Sequence changes in an antibody Fv modelled against an Arcobacteraceae DNA-binding protein

The target is a DNA-binding protein from Arcobacteraceae, or possibly one domain of it. The site considered here comprises a strand, its flanking loops and the start of a nearby helix.

Target sequence: MSLVDISSINLIPKLVDEIKSLKSEVLELKQQLKPNYDLSKRAGVMKYLNISDSTVAKYIKEGTFKQGYHYYRELKGSKSIIRFVSGAIEEFKNQRMRK

Starting Fv: VH: QVQLVQSGAEVKKPGSSVKVSCKASGGTLSNYAVGWVRQAPGQGLEWVGSVLPISGTTNYARKFQGRVTITADKSSNIAYMELTSLRFEDTAVYYCARAKKAFIDPSGKFFEIGMGVWGQGTTVTVSS VL: QSALTQPPSASGSPGQSVTISCTGTYNDIGQYYFVSWYQQHAGKVPKLMIFEGNKRPSGVPDRFSGSKSGNTASLTVSGLQAEDEADYYCSSTDRSLRSQVFGGGTKLTVL

Structure prediction before any mutation:
Amino acid sequence: MSLVDISSINLIPKLVDEIKSLKSEVLELKQQLKPNYDLSKRAGVMKYLNISDSTVAKYIKEGTFKQGYHYYRELKGSKSIIRFVSGAIEEFKNQRMRK
Amino acid sequence: QVQLVQSGAEVKKPGSSVKVSCKASGGTLSNYAVGWVRQAPGQGLEWVGSVLPISGTTNYARKFQGRVTITADKSSNIAYMELTSLRFEDTAVYYCARAKKAFIDPSGKFFEIGMGVWGQGTTVTVSS
Amino acid sequence: QSALTQPPSASGSPGQSVTISCTGTYNDIGQYYFVSWYQQHAGKVPKLMIFEGNKRPSGVPDRFSGSKSGNTASLTVSGLQAEDEADYYCSSTDRSLRSQVFGGGTKLTVL
């Protein structure tokens, strides 16, 4: 003889809601665990785009990376260093993925 | 710690000029952009312009072009903002601020981000 | 010139999270790394809370965070405290004009 606890059926909507909430929280945590490369720096751009240092240099030299759009020079005392614009680098990756 | 100390409050008549100073102590201005931001009574923040002291290069908001002059004396660690042809609507607190970062191009033009250190503000009142 | 739109007010109870939005209309606020956020208590000078979209200056609590979705930058204040009651301004850099633009400000009330 088997008994079915009908009161547990009343909990199904609550369980579904909790499962949806947990799924949302897991997705948020997964986003937080993704590598967050510092796209303002050359090394971060290399890792994010999976390209070599020589490829970054090539993109700068040939104008694939444009000064004033993909990168700027940050003033550091008497010197300047290249700083990439993360939004432009993200856009660049997304455009390459579409093609 | 860097502090920015501004010159005192001014009461001016329409059509006149005002020059506000901003002196840094405990640090330097020469390697940083210095911006000027104003706030009219009960209003929000409004950018007026900026200077990069090491080069003397300036940027001005279009609204103030032609009647604002921003300068810096990197040896004395002082920046200045002069606003001419004053109007009643120029009544505001004028702040100087030192930016966290500045970016330059080969032509010497610049822009800045992150106004990290602020002066105490200088109240300019334009009344007849 | 670009305009930045913020809600005029926001509110929350102590311990809650509040998000303040900053949306561009005709320009590229999606240049996330050129967005800054400022806090201003009544009668006080502004204080930089976030720059480069999501970076906190030294001394700013980690309960303040910056984020982006599309053409909207957001400031989130978690673990809301009474001292967070202030006006909050976003700003963005127009890189082509070399100019700064501020949003209209948001008055945050702690209930």

The target strand runs from Y72 to K76, with Q67 to Y69 before it and G77 and S78 after it, while V85 leads into the helix. Numbering is sequential along each chain, and antibody residues are marked heavy or light. All structures and outcomes described here are computed, and none comes from an experiment. The starting Fv, which is the first parent, cannot be placed on the target with confidence.

Heavy A102H/I104R/F111Y is predicted to impair binding. The changes all make CDR-H3 more polar, but neither parent nor variant has a reliable pose, so contacts cannot explain the result.

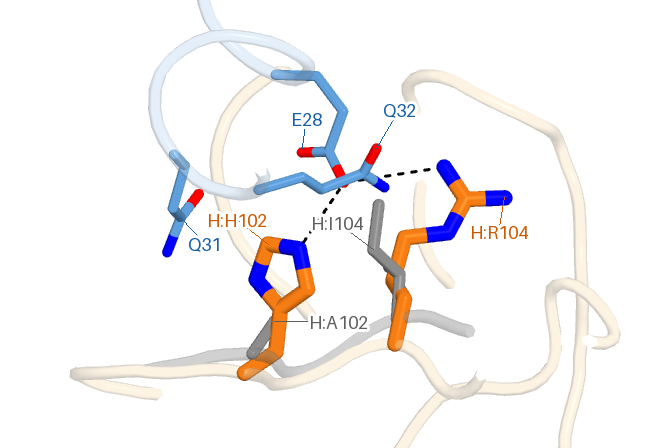
Heavy I104R and A102H near target E28, Q31 and Q32, with the parent laid onto the new pose, old side chains in gray, new ones in orange and target residues in blue. Here and below, any dashes link polar atoms that lie close in one sampled model; some don't hold up in repeat predictions, and the text doesn't count them.

Heavy K101L/A102Q/F111Y also gives a predicted loss. It removes a positive charge from CDR-H3 and adds an amide and a hydroxyl. The placement remains too uncertain to interpret.

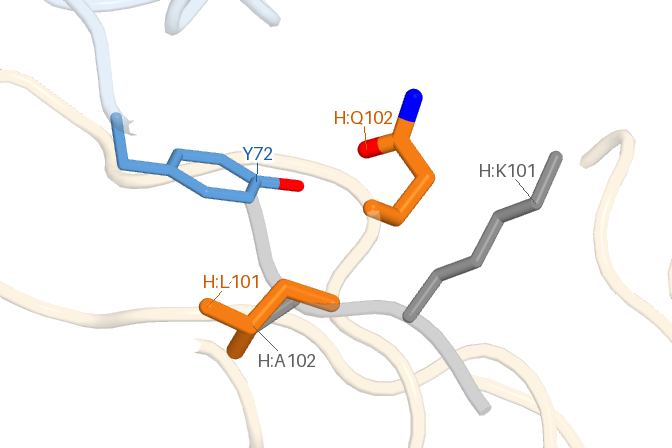
Heavy A102Q and K101L near target Y72, with the parent laid onto the new pose.

For heavy A102K/F103K/I104T, the predicted effect is negative. A hydrophobic stretch of CDR-H3 becomes cationic and polar, again without a dependable pose, and the starting Fv remains the parent.

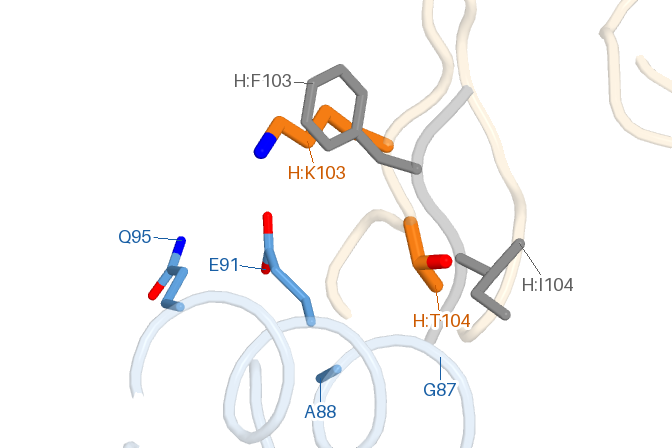
Heavy F103K and I104T near target G87, A88, E91 and Q95, with the parent superposed on the new pose.

Light T93P is predicted to improve binding greatly. The Fv now adopts a defined pose, although this CDR-L3 proline makes no persistent contact with the target. Proline restricts the backbone, so it may act indirectly by shaping its own loop and those beside it. This variant becomes the parent.

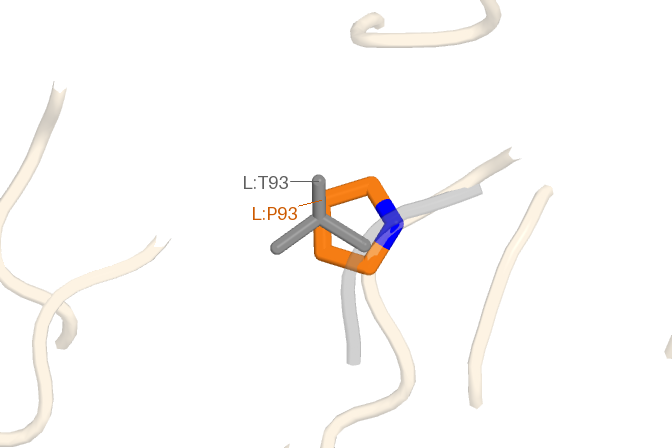
Light T93P, with the parent laid onto the new pose and no target residue near enough to draw.

Heavy K101Y/D105Y with light Y32Q is predicted to destabilize the complex. Heavy K101 only grazes target Y72 and E74, whereas the tyrosine lies against target E74 and R83. Heavy position 105 stays marginal to target Q67. In CDR-L1, the glutamine gives up the packing of light Y32 on target G68, and heavy A102 also stops packing against target L75. Target R83 gains a salt bridge with light E52 but comes close to the like charge of light K55. The lost packing and this repulsion may outweigh the new contacts.

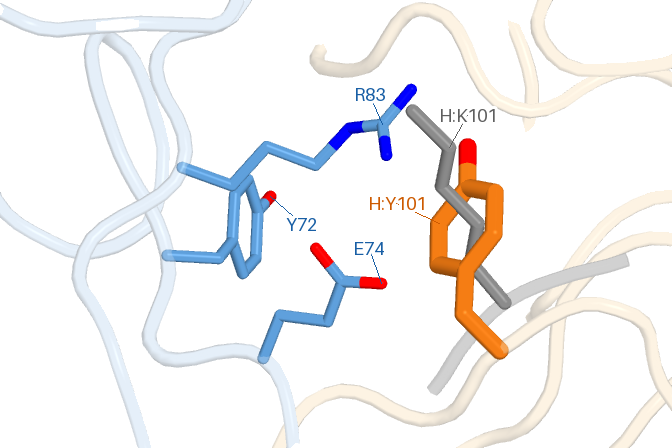
Heavy K101Y beside target Y72, E74 and R83.

Heavy I54N/K101N/A102M leaves predicted binding essentially unchanged. In CDR-H2, heavy N54 loses the isoleucine's packing on target G77 and S78. Heavy M102 still rests on target L75 but lacks the alanine's backbone hydrogen bond to it, and heavy L52 no longer packs there. Heavy N101, however, forms a hydrogen bond to target Y72, which may offset these losses. The parent is retained.

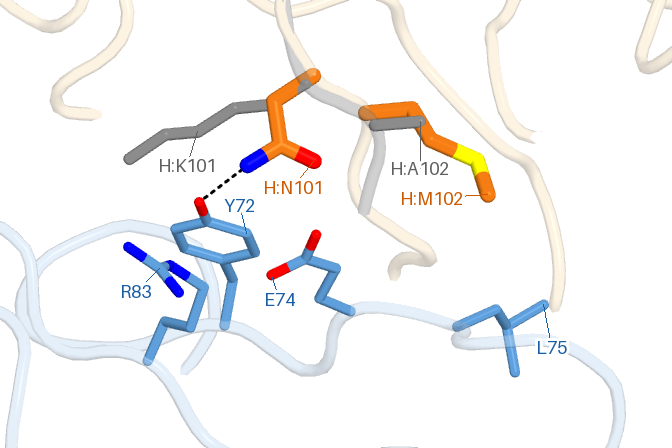
Heavy A102M and K101N with target Y72, E74, L75 and R83.

Heavy N31D/I104E with light Q31R gives a predicted gain. Heavy E104 keeps the backbone hydrogen bond to target R73 and the packing on target L75, and now also lies against the arginine, whose charge it complements. Light R31 replaces the glutamine's glancing contacts with a hydrogen bond to the backbone of target Q67. Heavy D31, in CDR-H1, brings a negative charge to the fringe of target K76. Elsewhere, light E52 gains packing on target V85, while heavy L52 and A102 lose theirs on target L75. Charge matching and the new hydrogen bond may both contribute, and all three changes are carried forward.

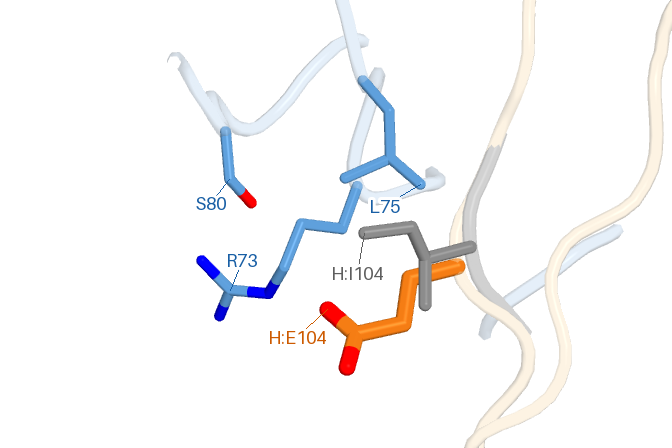
Heavy I104E beside target R73, L75 and S80.

Light F34P is predicted to impair binding severely. In the parent, this CDR-L1 phenylalanine sits against target G68, Y72 and V85, linking separate segments of the site. Proline holds none of them and the pose shifts, with loss of the hydrogen bonds from heavy K101 to target Y72 and from light R31 to target Q67. New packing by heavy A102 and F103 does not appear to compensate. The ring probably anchors the interface, although proline may also distort the loop.

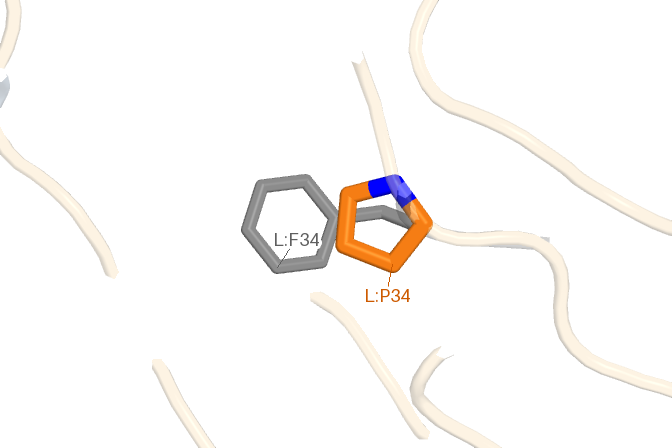
Light F34P, with the parent superposed on the new pose and no target residue within drawing range.

For heavy D31N/L52M with light R31I, the predicted effect is negative. Heavy N31, M52 and I54 gain packing on target G77, L75 and S78, respectively. The isoleucine side chain at light 31, however, cannot donate the arginine's hydrogen bond to target Q67, and the bond from framework residue light K68 to target Y69 also disappears. These polar contacts may be worth more than the added packing.

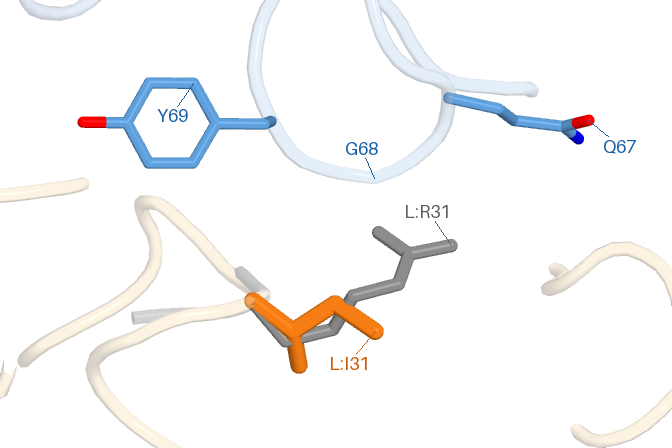
Light R31I beside target Q67, G68 and Y69.

Heavy Y32F/F110L with light R31G is predicted to destabilize the complex. Neither heavy position changes its role: 32 has no lasting target contact, and 110 only brushes target L75. Light G31 loses the bond to target Q67, and the neighbouring light Y33 and F34 lose their backbone hydrogen bond and packing, respectively, with target G68. The bond from heavy K101 to target Y72 goes too. A loosened CDR-L1 is a plausible cause, despite new packing by heavy L52 and I113.

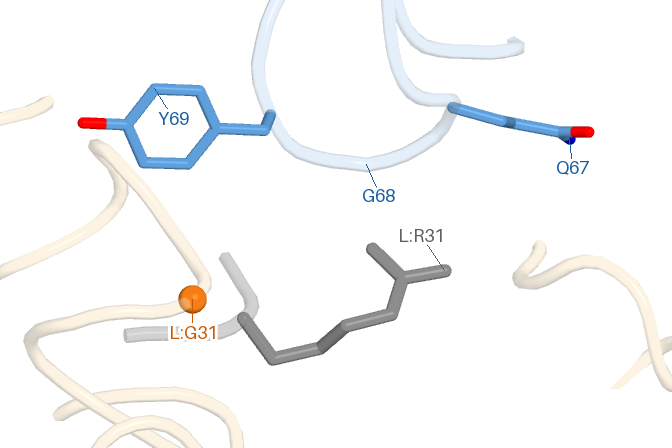
Light R31G with target Q67, G68 and Y69.

Heavy S30G with light Y33F/F34H produces a large predicted loss. Heavy S30 has only a faint contact with target G77 to lose, and light F33 reproduces the tyrosine's backbone bond to target G68 and its packing on target Y69, V85, G87 and A88. Light H34 keeps target Y72 but releases target G68 and V85, while light E52 trades packing on that valine for a hydrogen bond to target Y72. The contacts point to the smaller, more polar histidine as the likeliest cause, though it is not tested alone.

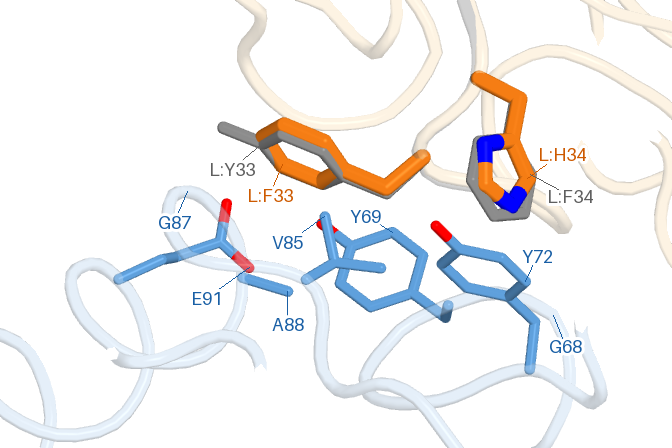
Light Y33F and F34H among target G68, Y69, Y72, V85, G87, A88 and E91.

Heavy I54S/S107D with light K55R is predicted to stabilize the complex. Heavy S54 preserves the packing on target G77 and adds a hydrogen bond to its backbone, a natural partner for a small hydroxyl side chain. Heavy position 107 has no consistent target contact before or after. Light R55 loses the lysine's hydrogen bond to target S86, and the packing of light E52 on target V85 and the bond from light K68 to target Y69 also lapse. The serine's bond may help, but the contacts explain the gain only in part. This variant becomes the parent.

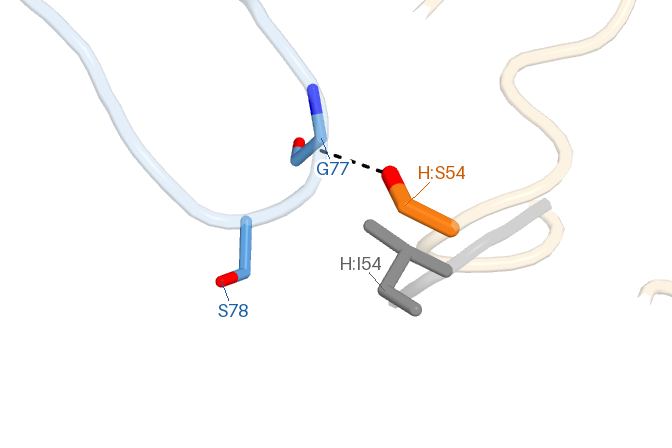
Heavy I54S beside target G77 and S78.

Heavy K101W is predicted to destabilize the complex strongly. Tryptophan still lies against target E74, but lacks both the lysine's complementary charge and its hydrogen bond to target Y72. Farther along the site, heavy D31 and S54 lose their hydrogen bonds to the backbone of target G77, and heavy D31 stops packing on target K76. The bulky ring may therefore disturb how the heavy chain sits along the strand.

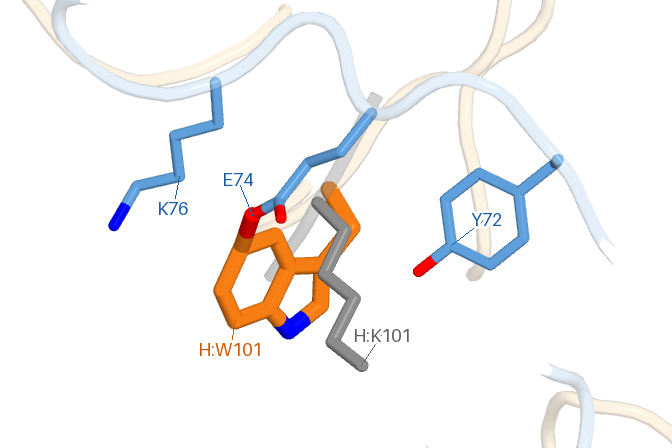
Heavy K101W with target Y72, E74 and K76.

For heavy S30V/I113T with light F34N, the predicted effect is strongly negative. None of the new residues keeps a stable target contact. The packing of heavy I113 on target Y72 disappears, along with that of light F34 on target G68, Y72 and V85. The pose shifts, bringing heavy L52, F103 and F111 into new packing but breaking the hydrogen bonds to target G77. Small polar side chains seem to be poor substitutes for the hydrophobic cover around target Y72.

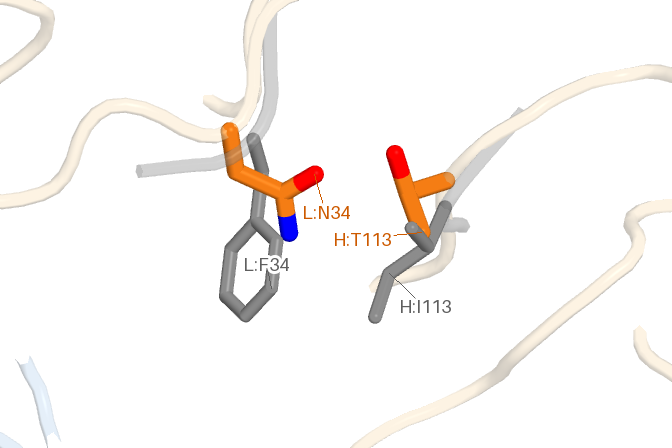
Light F34N and heavy I113T, with the parent laid onto the new pose and no target residue close enough to show.

Light R31G on its own is predicted to impair binding. Glycine merely skims the target, and the hydrogen bond to the backbone of target Q67 is lost. So are the packing of light Y32 and the backbone bond of light Y33 at target G68, and the bond from heavy K101 to target Y72, although CDR-H3 gains some packing. The isolated change suggests that the arginine helps hold neighbouring contacts in register.

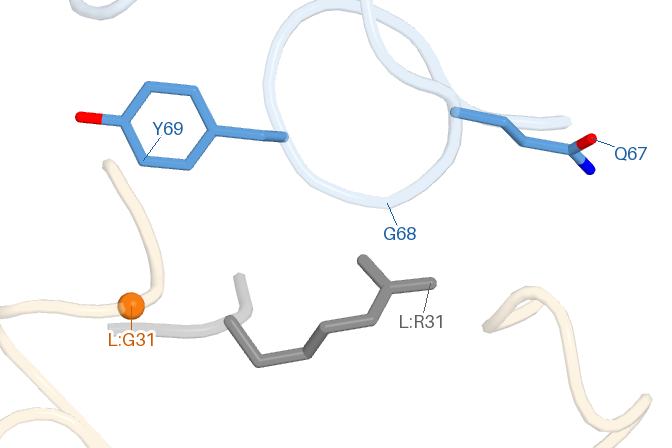
Light R31G next to target Q67, G68 and Y69.

The best design overall carries heavy N31D/I54S/I104E/S107D and light Q31R/K55R/T93P. It represents a large predicted gain over the starting Fv, and its interface is modelled with moderate confidence.

Final Fv: VH: QVQLVQSGAEVKKPGSSVKVSCKASGGTLSDYAVGWVRQAPGQGLEWVGSVLPSSGTTNYARKFQGRVTITADKSSNIAYMELTSLRFEDTAVYYCARAKKAFEDPDGKFFEIGMGVWGQGTTVTVSS VL: QSALTQPPSASGSPGQSVTISCTGTYNDIGRYYFVSWYQQHAGKVPKLMIFEGNRRPSGVPDRFSGSKSGNTASLTVSGLQAEDEADYYCSSPDRSLRSQVFGGGTKLTVL

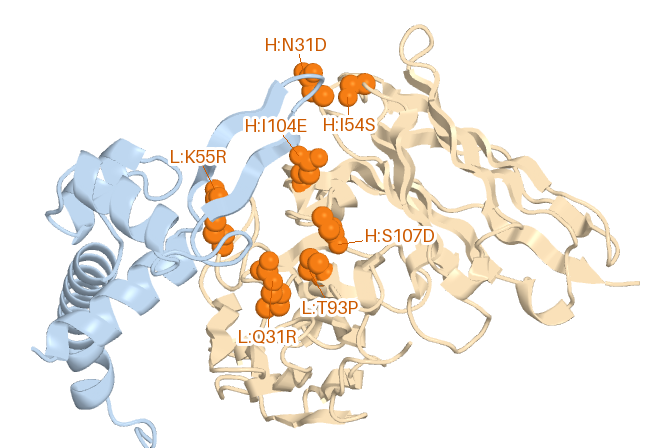
The whole final complex, with the target in pale blue, the Fv in pale orange and side chains that differ from the start as orange spheres.

The predictions favor a binder that covers target G68, Y72 and V85 with hydrophobic side chains and hydrogen bonds to the surrounding backbone. On the light chain, this means phenylalanine at 34, aromatic rings at 32 and 33, and arginine at 31 to reach target Q67, supported indirectly by proline at 93. On the heavy chain, A102 and E104 pair with the backbone of target L75 and R73, the glutamate adding a salt bridge to the latter, while heavy F103 and I113 rest on target Y72. Heavy 101 appears to need a slender hydrogen bond donor, with lysine retained and asparagine tolerated in combination. Small polar residues at heavy 31 and 54 engage target G77, though these, like heavy E104, are favored only alongside other changes. The predictions disfavor proline or polar residues at light 34, glycine or isoleucine at light 31, and bulky aromatics at heavy 101, even when new contacts form elsewhere.